Engineer: A tryptophan in a loop between helices marks this site on the regulatory protein RecX from Chthonomonas, and the binder is a nanobody.

The target sequence is: MDEERLKTARAIALRALARSACSQAQIERRLAKHGCPDDIIAQVIEELKARGWLDDARFAQDWVADRADRKRYGRRRLVEELKARGLTQDLLETTLPPLDPEAELQRARAAVARRWPPGSLAHLEGEALLAEKRRCAAFLARRGFDNTIIKKVLEELTSK

The starting nanobody is: QVQLQESGGGLVQAGGSLRLTCALSERTFGGYILGWFRQPPGKEREFVASLIWGVGYAHYTDSVKGRFTISRDNAENTLYLQMNSLKTEDTAVYYCAAQIIYRGFTLDDVKYWGQGTQVTVSS

Predicted structure:
Amino acid sequence: MDEERLKTARAIALRALARSACSQAQIERRLAKHGCPDDIIAQVIEELKARGWLDDARFAQDWVADRADRKRYGRRRLVEELKARGLTQDLLETTLPPLDPEAELQRARAAVARRWPPGSLAHLEGEALLAEKRRCAAFLARRGFDNTIIKKVLEELTSK
Amino acid sequence: QVQLQESGGGLVQAGGSLRLTCALSERTFGGYILGWFRQPPGKEREFVASLIWGVGYAHYTDSVKGRFTISRDNAENTLYLQMNSLKTEDTAVYYCAAQIIYRGFTLDDVKYWGQGTQVTVSS
């Protein structure tokens, strides 16, 4: 067993963690990129998990809890961000709380409140109305809100 | 509740040294990153240095490498920032910060902040 390889792999992993949060997959990829053998990678991963320095399930829970309200993002965008960091769909399905449609709708309302307050489209007709509805829908879609939520918000904006 | 208290700031001539101290309220920081941010006059808060508490591994922003040293004392439950070869650009309010390792340590990620200590470097 090469103790020098293990020491090098630990240093690479610690450097990554000191810079930013990392998923298990991100650490594994970085170690593989530096030529670390699979058994060394597995050992480093187990060491990090044993210390509590790597915890994909808790990271996912904290990511959603922290960013949903602060960034006013829909669940879909937050899940896509976590998948881009290497978390699996199966982990996210078993770890994240069920979607709360009422809370999601309130976040969507808050996201558009500055530019599109309730009732703000009630006086528009024709092409002007369609253009603003498209802009608001596109804004909400980019933030990760689903079509059901978007439709409810648009109805509220056009009501008196 | 994690509480952080900075001390050691003050006025110093360019080229001089200061040591900042951050007293920690909790004793179990083995799963944390601790570090220092600073806010220069009229600018946004920026990262300076961090340390993985459990092993003492440090990371620095480029502008302070070789001049600043972050360290900790487990027995005294204290984080330090030794600042040498100070420049007028180092003038800022310095903040001690803490966060759980797996949650990250960017300005957007940090949960626990100290009150800040003023460092002023005169020419």
């Amino acid at each position: 067993m090469d103790e020098e390889r293990l020491k090098t792999a630990r240093a690479i992993a610690l450097r990554a963690l000191a810079r930013s949060a990392c998923s298990q997959a991100q650490i594994e990829r970085r170690l593989a990129k530096h030529g670390c053998p699979d058994d060394i990678i597995a050992q480093v991963i187990e060491e990090l998990k044993a210390r509590g320095w790597l915890d994909d399930a808790r990271f996912a829970q904290d990511w959603v809890a922290d960013r949903a309200d602060r960034k006013r993002y829909g669940r879909r965008r937050l899940v896509e961000e976590l998948k881009a960091r290497g978390l699996t769909q199966d982990l996210l399905e078993t770890t994240l709380p069920p979607l709360d449609p009422e809370a999601e709708l309130q976040r969507a309302r808050a996201a558009v409140a500055r530019r599109w307050p309730p009732g703000s489209l009630a006086h528009l007709e024709g092409e002007a109305l369609l253009a603003e509805k498209r802009r608001c829908a596109a804004f909400l879609a980019r933030r990760g809100f689903d079509n059901t939520i978007i439709k409810k918000v648009l109805e509220e904006l056009t009501s008196k | 509740q994690v509480q952080l208290q900075e001390s050691g700031g003050g006025l110093v001539q360019a080229g001089g040294s200061l040591r900042l101290t951050c007293a920690l309220s909790e004793r179990t920081f083995g799963g944390y990153i601790l570090g220092w941010f600073r806010q220069p006059p009229g600018k946004e808060r920026e990262f300076v240095a961090s340390l993985i508490w459990g092993v003492g591994y440090a990371h620095y922003t480029d502008s302070v490498k070789g001049r600043f040293t972050i360290s900790r004392d487990n027995a005294e439950n204290t984080l330090y920032l030794q600042m040498n070869s100070l420049k007028t650009e180092d003038t800022a309010v310095y903040y001690c910060a803490a966060q759980i390792i797996y949650r990250g340590f960017t300005l957007d990620d940090v949960k626990y902040w100290g009150q800040g200590t003023q460092v002023t470097v005169s020419s």

Where do the two meet?

Analyst: Every structure and binding outcome here rests on computation, not on experiment. Numbering runs sequentially along each chain, without an antibody scheme. The nanobody's CDR2 covers that tryptophan, target W53, and a helix bearing L14, R15 and A18. CDR3 also reaches W53, then extends to target F59 and the charged D62, R67, R70 and K71.

Engineer: What does G54A in CDR2 do?

Analyst: Predicted binding is stronger, and this mutant becomes the running best. Glycine only grazes target W53, whereas alanine rests against it. The added methyl group probably covers more of the aromatic ring.

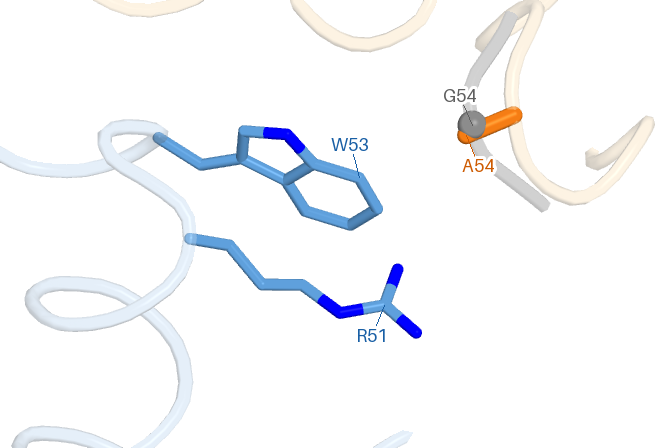
G54A beside target R51 and W53, with the old side chain gray, the new one orange and target residues blue. Throughout, dashed lines are the polar contacts of just the one model drawn; the text goes by what most predictions agree on, which may be fewer bonds.

Engineer: And Y102D/R103L in CDR3?

Analyst: The modelled interface deteriorates, so the pair is dropped. Binder Y102 had lain against target D55, R58 and F59, while R103 formed a salt bridge with target D62. The nanobody now docks differently, with D102 hardly engaged and L103 against target R10, L14, E47 and W53, its backbone hydrogen bonding to R51. Losing both an aromatic ring and a charge pair may undermine the original pose, but their effects cannot be separated.

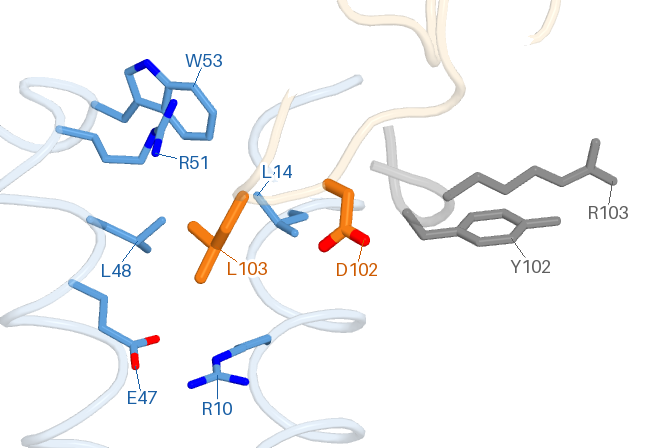
Y102D/R103L with the old binder laid onto the new pose, near target R10, L14, E47, R51 and W53.

Engineer: How does T106R, further along CDR3, fare?

Analyst: It is predicted to be advantageous and is carried forward. Threonine had no lasting contact, while arginine reaches target R85. Two nearby positive charges would normally repel, so that contact alone is a poor explanation. The benefit may lie elsewhere: binder D109 gains a salt bridge to R85, D108 a backbone hydrogen bond to target R67, and Y102 a contact with target L54.

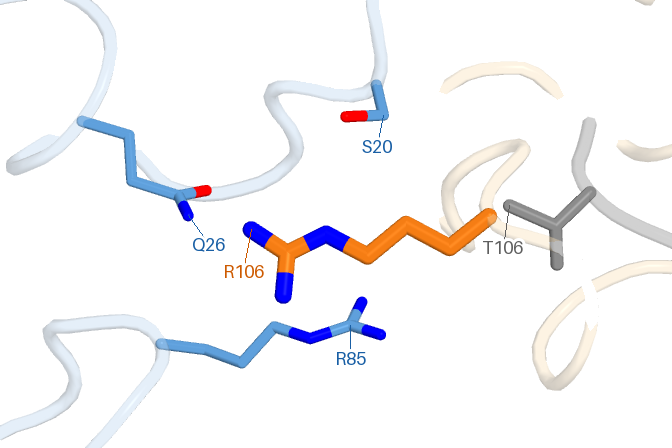
T106R with target S20, Q26 and R85.

Engineer: What about shortening a CDR3 side chain with I101V?

Analyst: Predicted affinity decreases, and isoleucine stays. It spans target L17 and W53, but valine, one carbon smaller, reaches only W53. CDR2 picks up contacts, while binder Y102, R106 and D108 lose some they had just gained, so the cost may extend beyond the missing carbon.

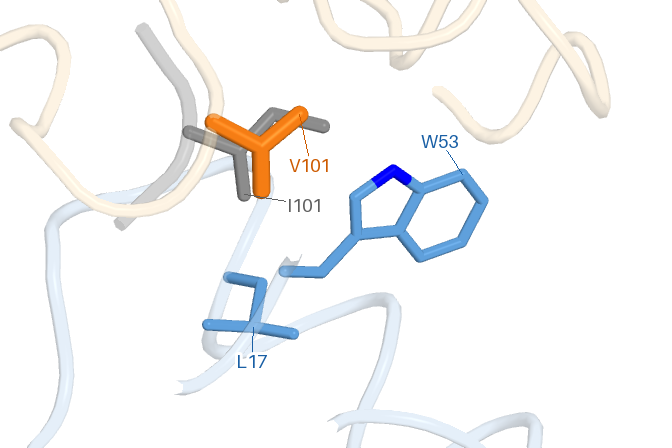
I101V with target L17 and W53.

Engineer: Suppose both loops change, with Y57F/D109N?

Analyst: Predicted binding is much weaker, and neither replacement is kept. In CDR2, phenylalanine retains tyrosine's contacts with target L14 and R15 and adds A11. In CDR3, neutral asparagine gives up aspartate's salt bridges to target R67 and R85 and finds no stable partner. That looks like the likelier cause, although this mutant alone cannot establish it.

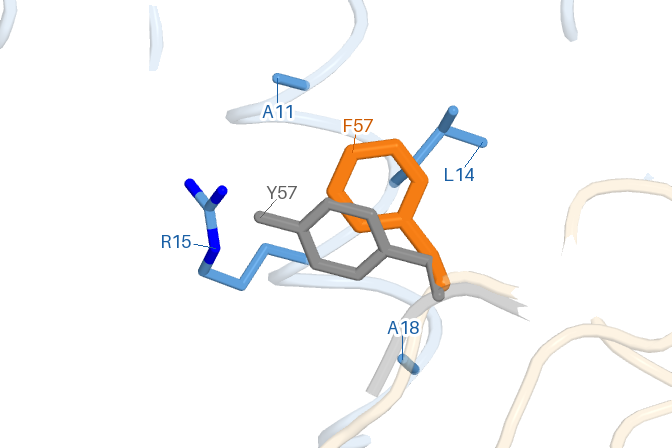
The Y57F replacement with target A11, L14, R15 and A18.

Engineer: What happens with A58T in CDR2?

Analyst: It is predicted to be harmful, so alanine remains. Alanine makes no persistent contact, and threonine merely brushes target A18. Binder Y57 gains target A11, but Y102 loses target L54 and R106 no longer lies against target R85. The local contacts do not explain the decline.

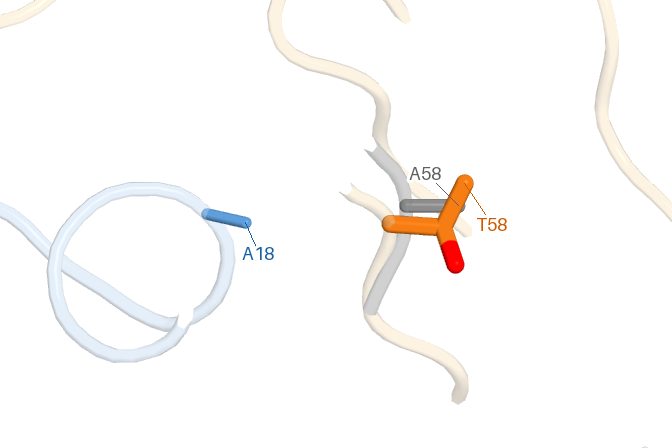
A58T next to target A18.

Engineer: And R106E/D109W in CDR3?

Analyst: The modelled interface improves, making this the running best. Binder E106 forms a salt bridge with target R85, turning a like-charge pairing into an attractive one. Binder W109 sacrifices aspartate's salt bridges but lies across target F59, D62, W63 and D66, and hydrogen bonds to D66. Tryptophan suits such a surface because it combines a broad ring with a hydrogen bond donor. Both replacements are plausible contributors, and neither can take the credit alone.

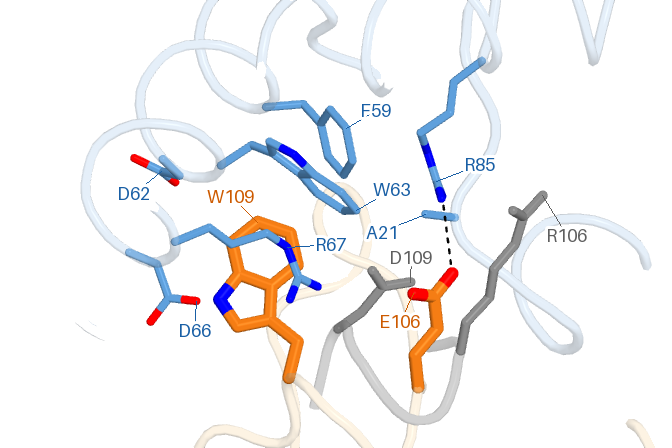
R106E/D109W with target F59, D62, W63, D66, R67 and R85.

Engineer: What does Y57F do by itself?

Analyst: Predicted affinity is essentially unchanged, and the running best keeps tyrosine. Either ring contacts target A11, L14 and R15, so the hydroxyl seems dispensable. This points further toward D109N as the trouble in the earlier pair, though the surrounding design has since changed.

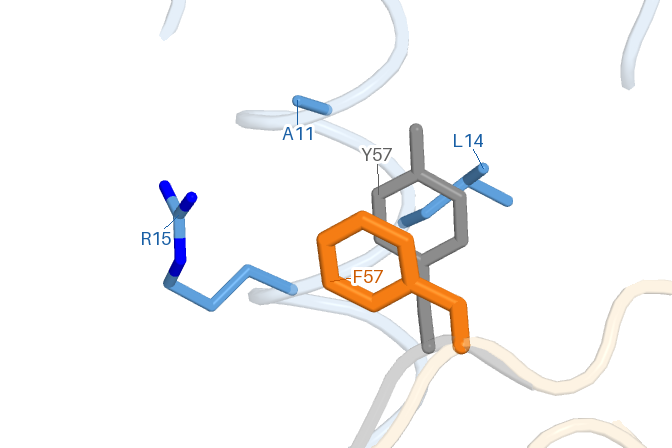
Y57F against target A11, L14 and R15.

Engineer: Over in CDR1, what about G31N?

Analyst: The replacement is predicted to be harmless, but brings no gain and is not adopted. Asparagine hydrogen bonds to target W53, which glycine scarcely reached. An added hydrogen bond may only repay the cost of taking its polar groups away from water.

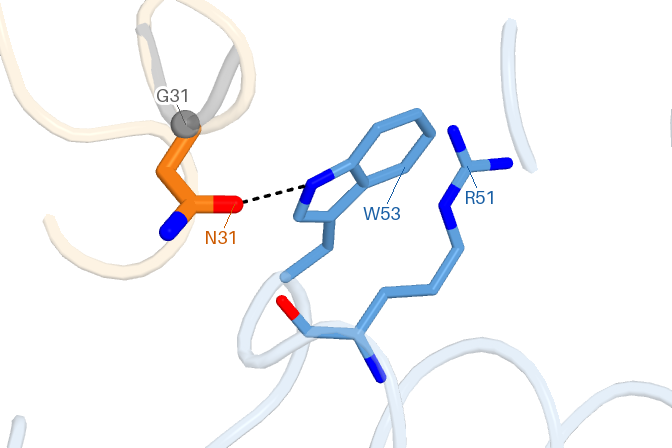
G31N near target R51 and W53.

Engineer: How does I101V behave in the present running best?

Analyst: This time it is predicted to be tolerated, with no advantage, so isoleucine is retained. Valine again loses target L17 and holds W53, but no contacts disappear elsewhere. Perhaps the revised CDR3 is better anchored. A replacement's effect can depend on the design that receives it.

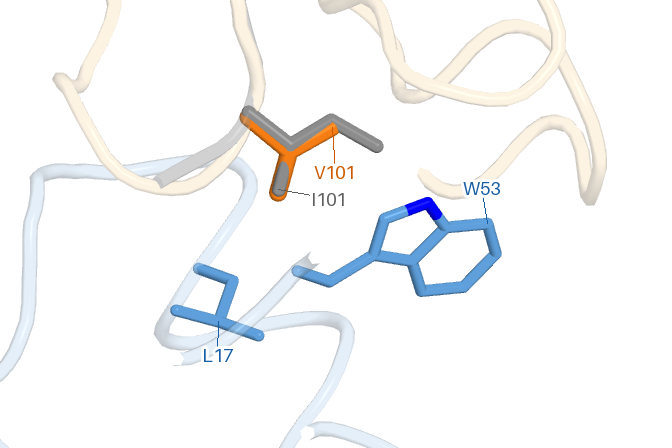
I101V alongside target L17 and W53.

Engineer: And I52A in CDR2?

Analyst: Predicted binding weakens, and the mutant is set aside. Binder I52 fits among target L14, L17, A18 and W53, whereas alanine just skims A18. Its neighbour V55 shifts from target W53 to L14. This hydrophobic patch appears to need more bulk than a methyl group supplies.

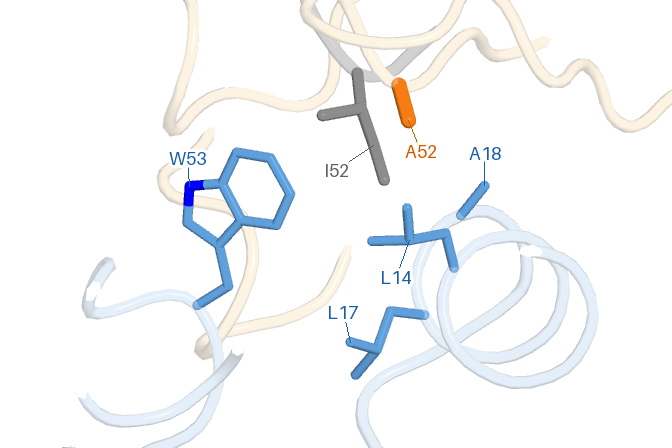
I52A with target L14, L17, A18 and W53.

Engineer: What if CDR3 carries a different ring, with Y102H?

Analyst: That is predicted to be damaging, so tyrosine stays. Histidine preserves the hydrogen bond to target D62 and the contacts with R58 and F59, but no longer packs against D55 or D62. Binder G30 also loses its backbone hydrogen bond to target W53, and I101 loses target L17. The larger ring probably helps seat the loop in a way the hydrogen bond alone cannot.

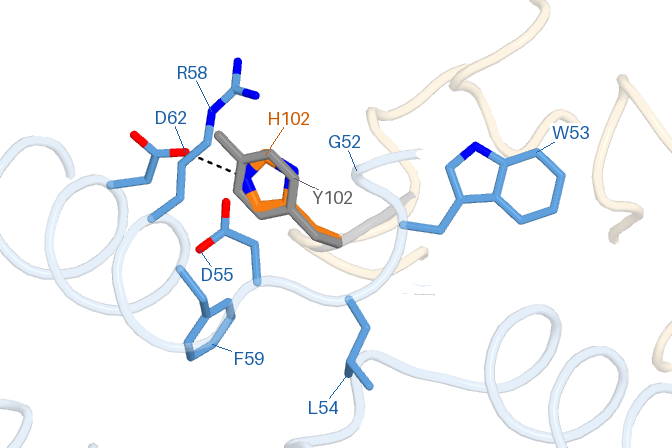
Y102H with target W53, D55, R58, F59 and D62.

Engineer: How about H59V in CDR2?

Analyst: The modelled interface holds level, and the running best is unchanged. Histidine contacts target A18 and R19, while valine contacts R15 and A18. Binder F47 takes over at R19, and I33 gains A18, so neighbours may compensate for the swap.

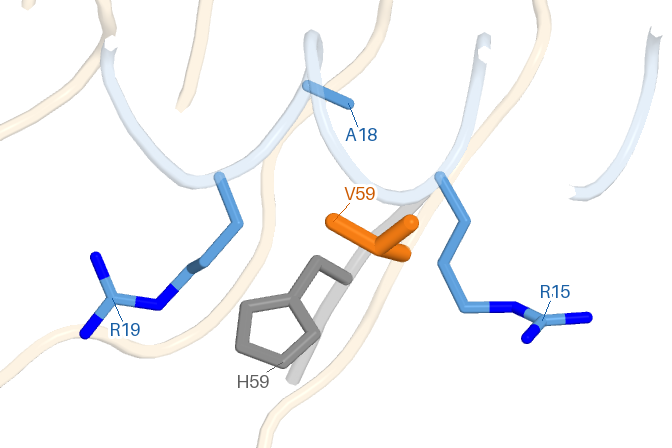
H59V beside target R15, A18 and R19.

Engineer: What comes of I101R?

Analyst: Predicted affinity decreases sharply, and the replacement is discarded. Arginine still touches target W53 and hydrogen bonds to the backbone of R51 and G52, but it abandons L17. Meanwhile binder G30, A54 and V55 all lose their interactions with target W53. A long, charged side chain seems to disrupt the cluster around that ring, at a price the new bonds do not cover.

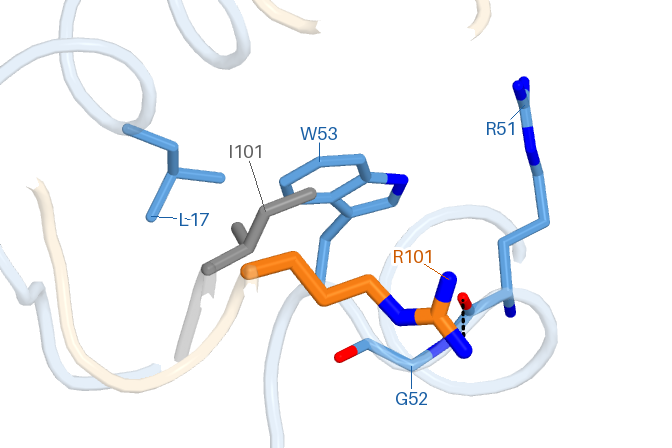
I101R with target L17, R51, G52 and W53.

Engineer: And I101K/G104A, both in CDR3?

Analyst: The pair is predicted to be severely damaging and is not kept. In the running best, I101 contacts target L17 and W53, and G104 sits lightly by target S20 and A21. The mutant cannot be placed reliably, so its contacts are unknown. A charge at 101 may again be unwelcome, but the alanine could also contribute.

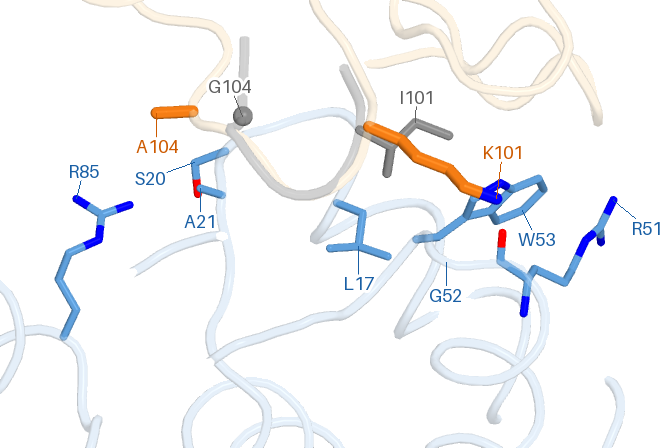
I101K/G104A laid onto the earlier design's pose, with target L17, S20, A21 and W53.

Engineer: What does D108W do in that loop?

Analyst: Predicted binding stays about the same, so aspartate remains. It forms salt bridges with target R67, R70 and K71. Tryptophan trades these for packing against target W63 and R67, while keeping the backbone hydrogen bond to R70. The two ways of engaging this helix appear roughly equivalent.

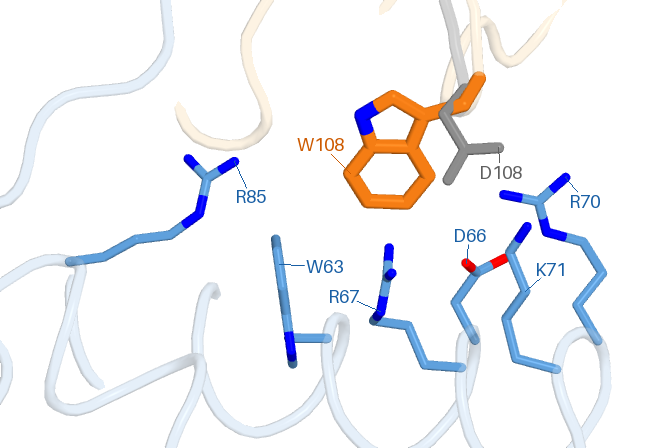
D108W with target W63, R67, R70 and K71.

Engineer: And G104H?

Analyst: The modelled interface deteriorates greatly, and glycine is retained. Where glycine lay near target S20 and A21, histidine presses against F59 and W63. Binder I101 loses target L17, and Y102 loses both its contact with target D55 and its hydrogen bond to D62. The loop may need glycine's small size or backbone freedom to position those neighbours.

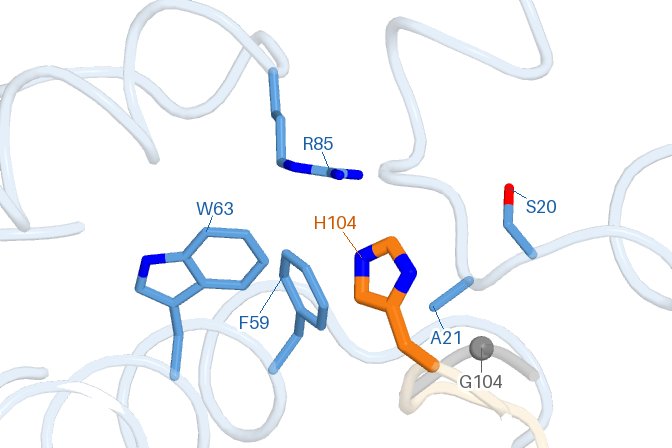
G104H with target S20, A21, F59 and W63.

Engineer: Which design comes out best overall?

Analyst: The one carrying G54A/T106E/D109W relative to the start, with far stronger predicted binding and a confidently modelled interface.

Its sequence is: QVQLQESGGGLVQAGGSLRLTCALSERTFGGYILGWFRQPPGKEREFVASLIWAVGYAHYTDSVKGRFTISRDNAENTLYLQMNSLKTEDTAVYYCAAQIIYRGFELDWVKYWGQGTQVTVSS

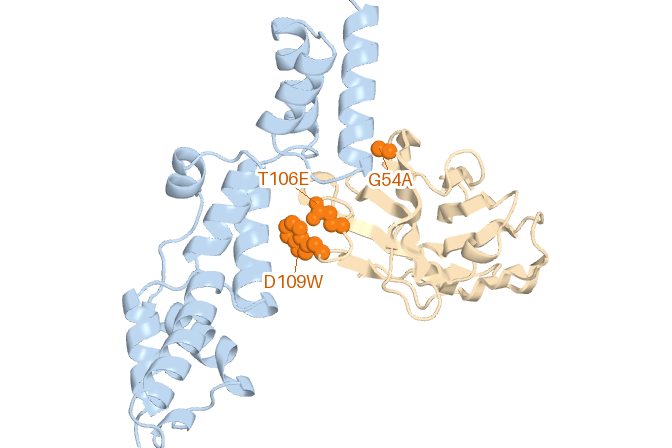
The final complex, with the target pale blue, the binder pale orange and the side chains of G54A/T106E/D109W as orange spheres.

Engineer: So what does this target want from a binder?

Analyst: The predictions favor nonpolar cover over target W53 and the adjoining L14, L17 and A18, supplied by binder I52, A54, V55 and I101. An aromatic ring at binder 57 fits the same helix, with or without its hydroxyl. In CDR3 they favor tyrosine at 102 against target R58 and F59, with R103 near target D62, glycine at 104, and the combination of E106 facing target R85 and W109 on the target's F59 and W63 surface. Binder positions 31, 59 and 108 accept the alternatives tried.

They argue against trimming binder 52 to alanine, putting a positive charge at 101, shrinking the ring at 102, adding bulk at 104 or placing threonine at 58, and probably against leaving 109 without a partner. A new contact is unlikely to help if it displaces those already surrounding target W53.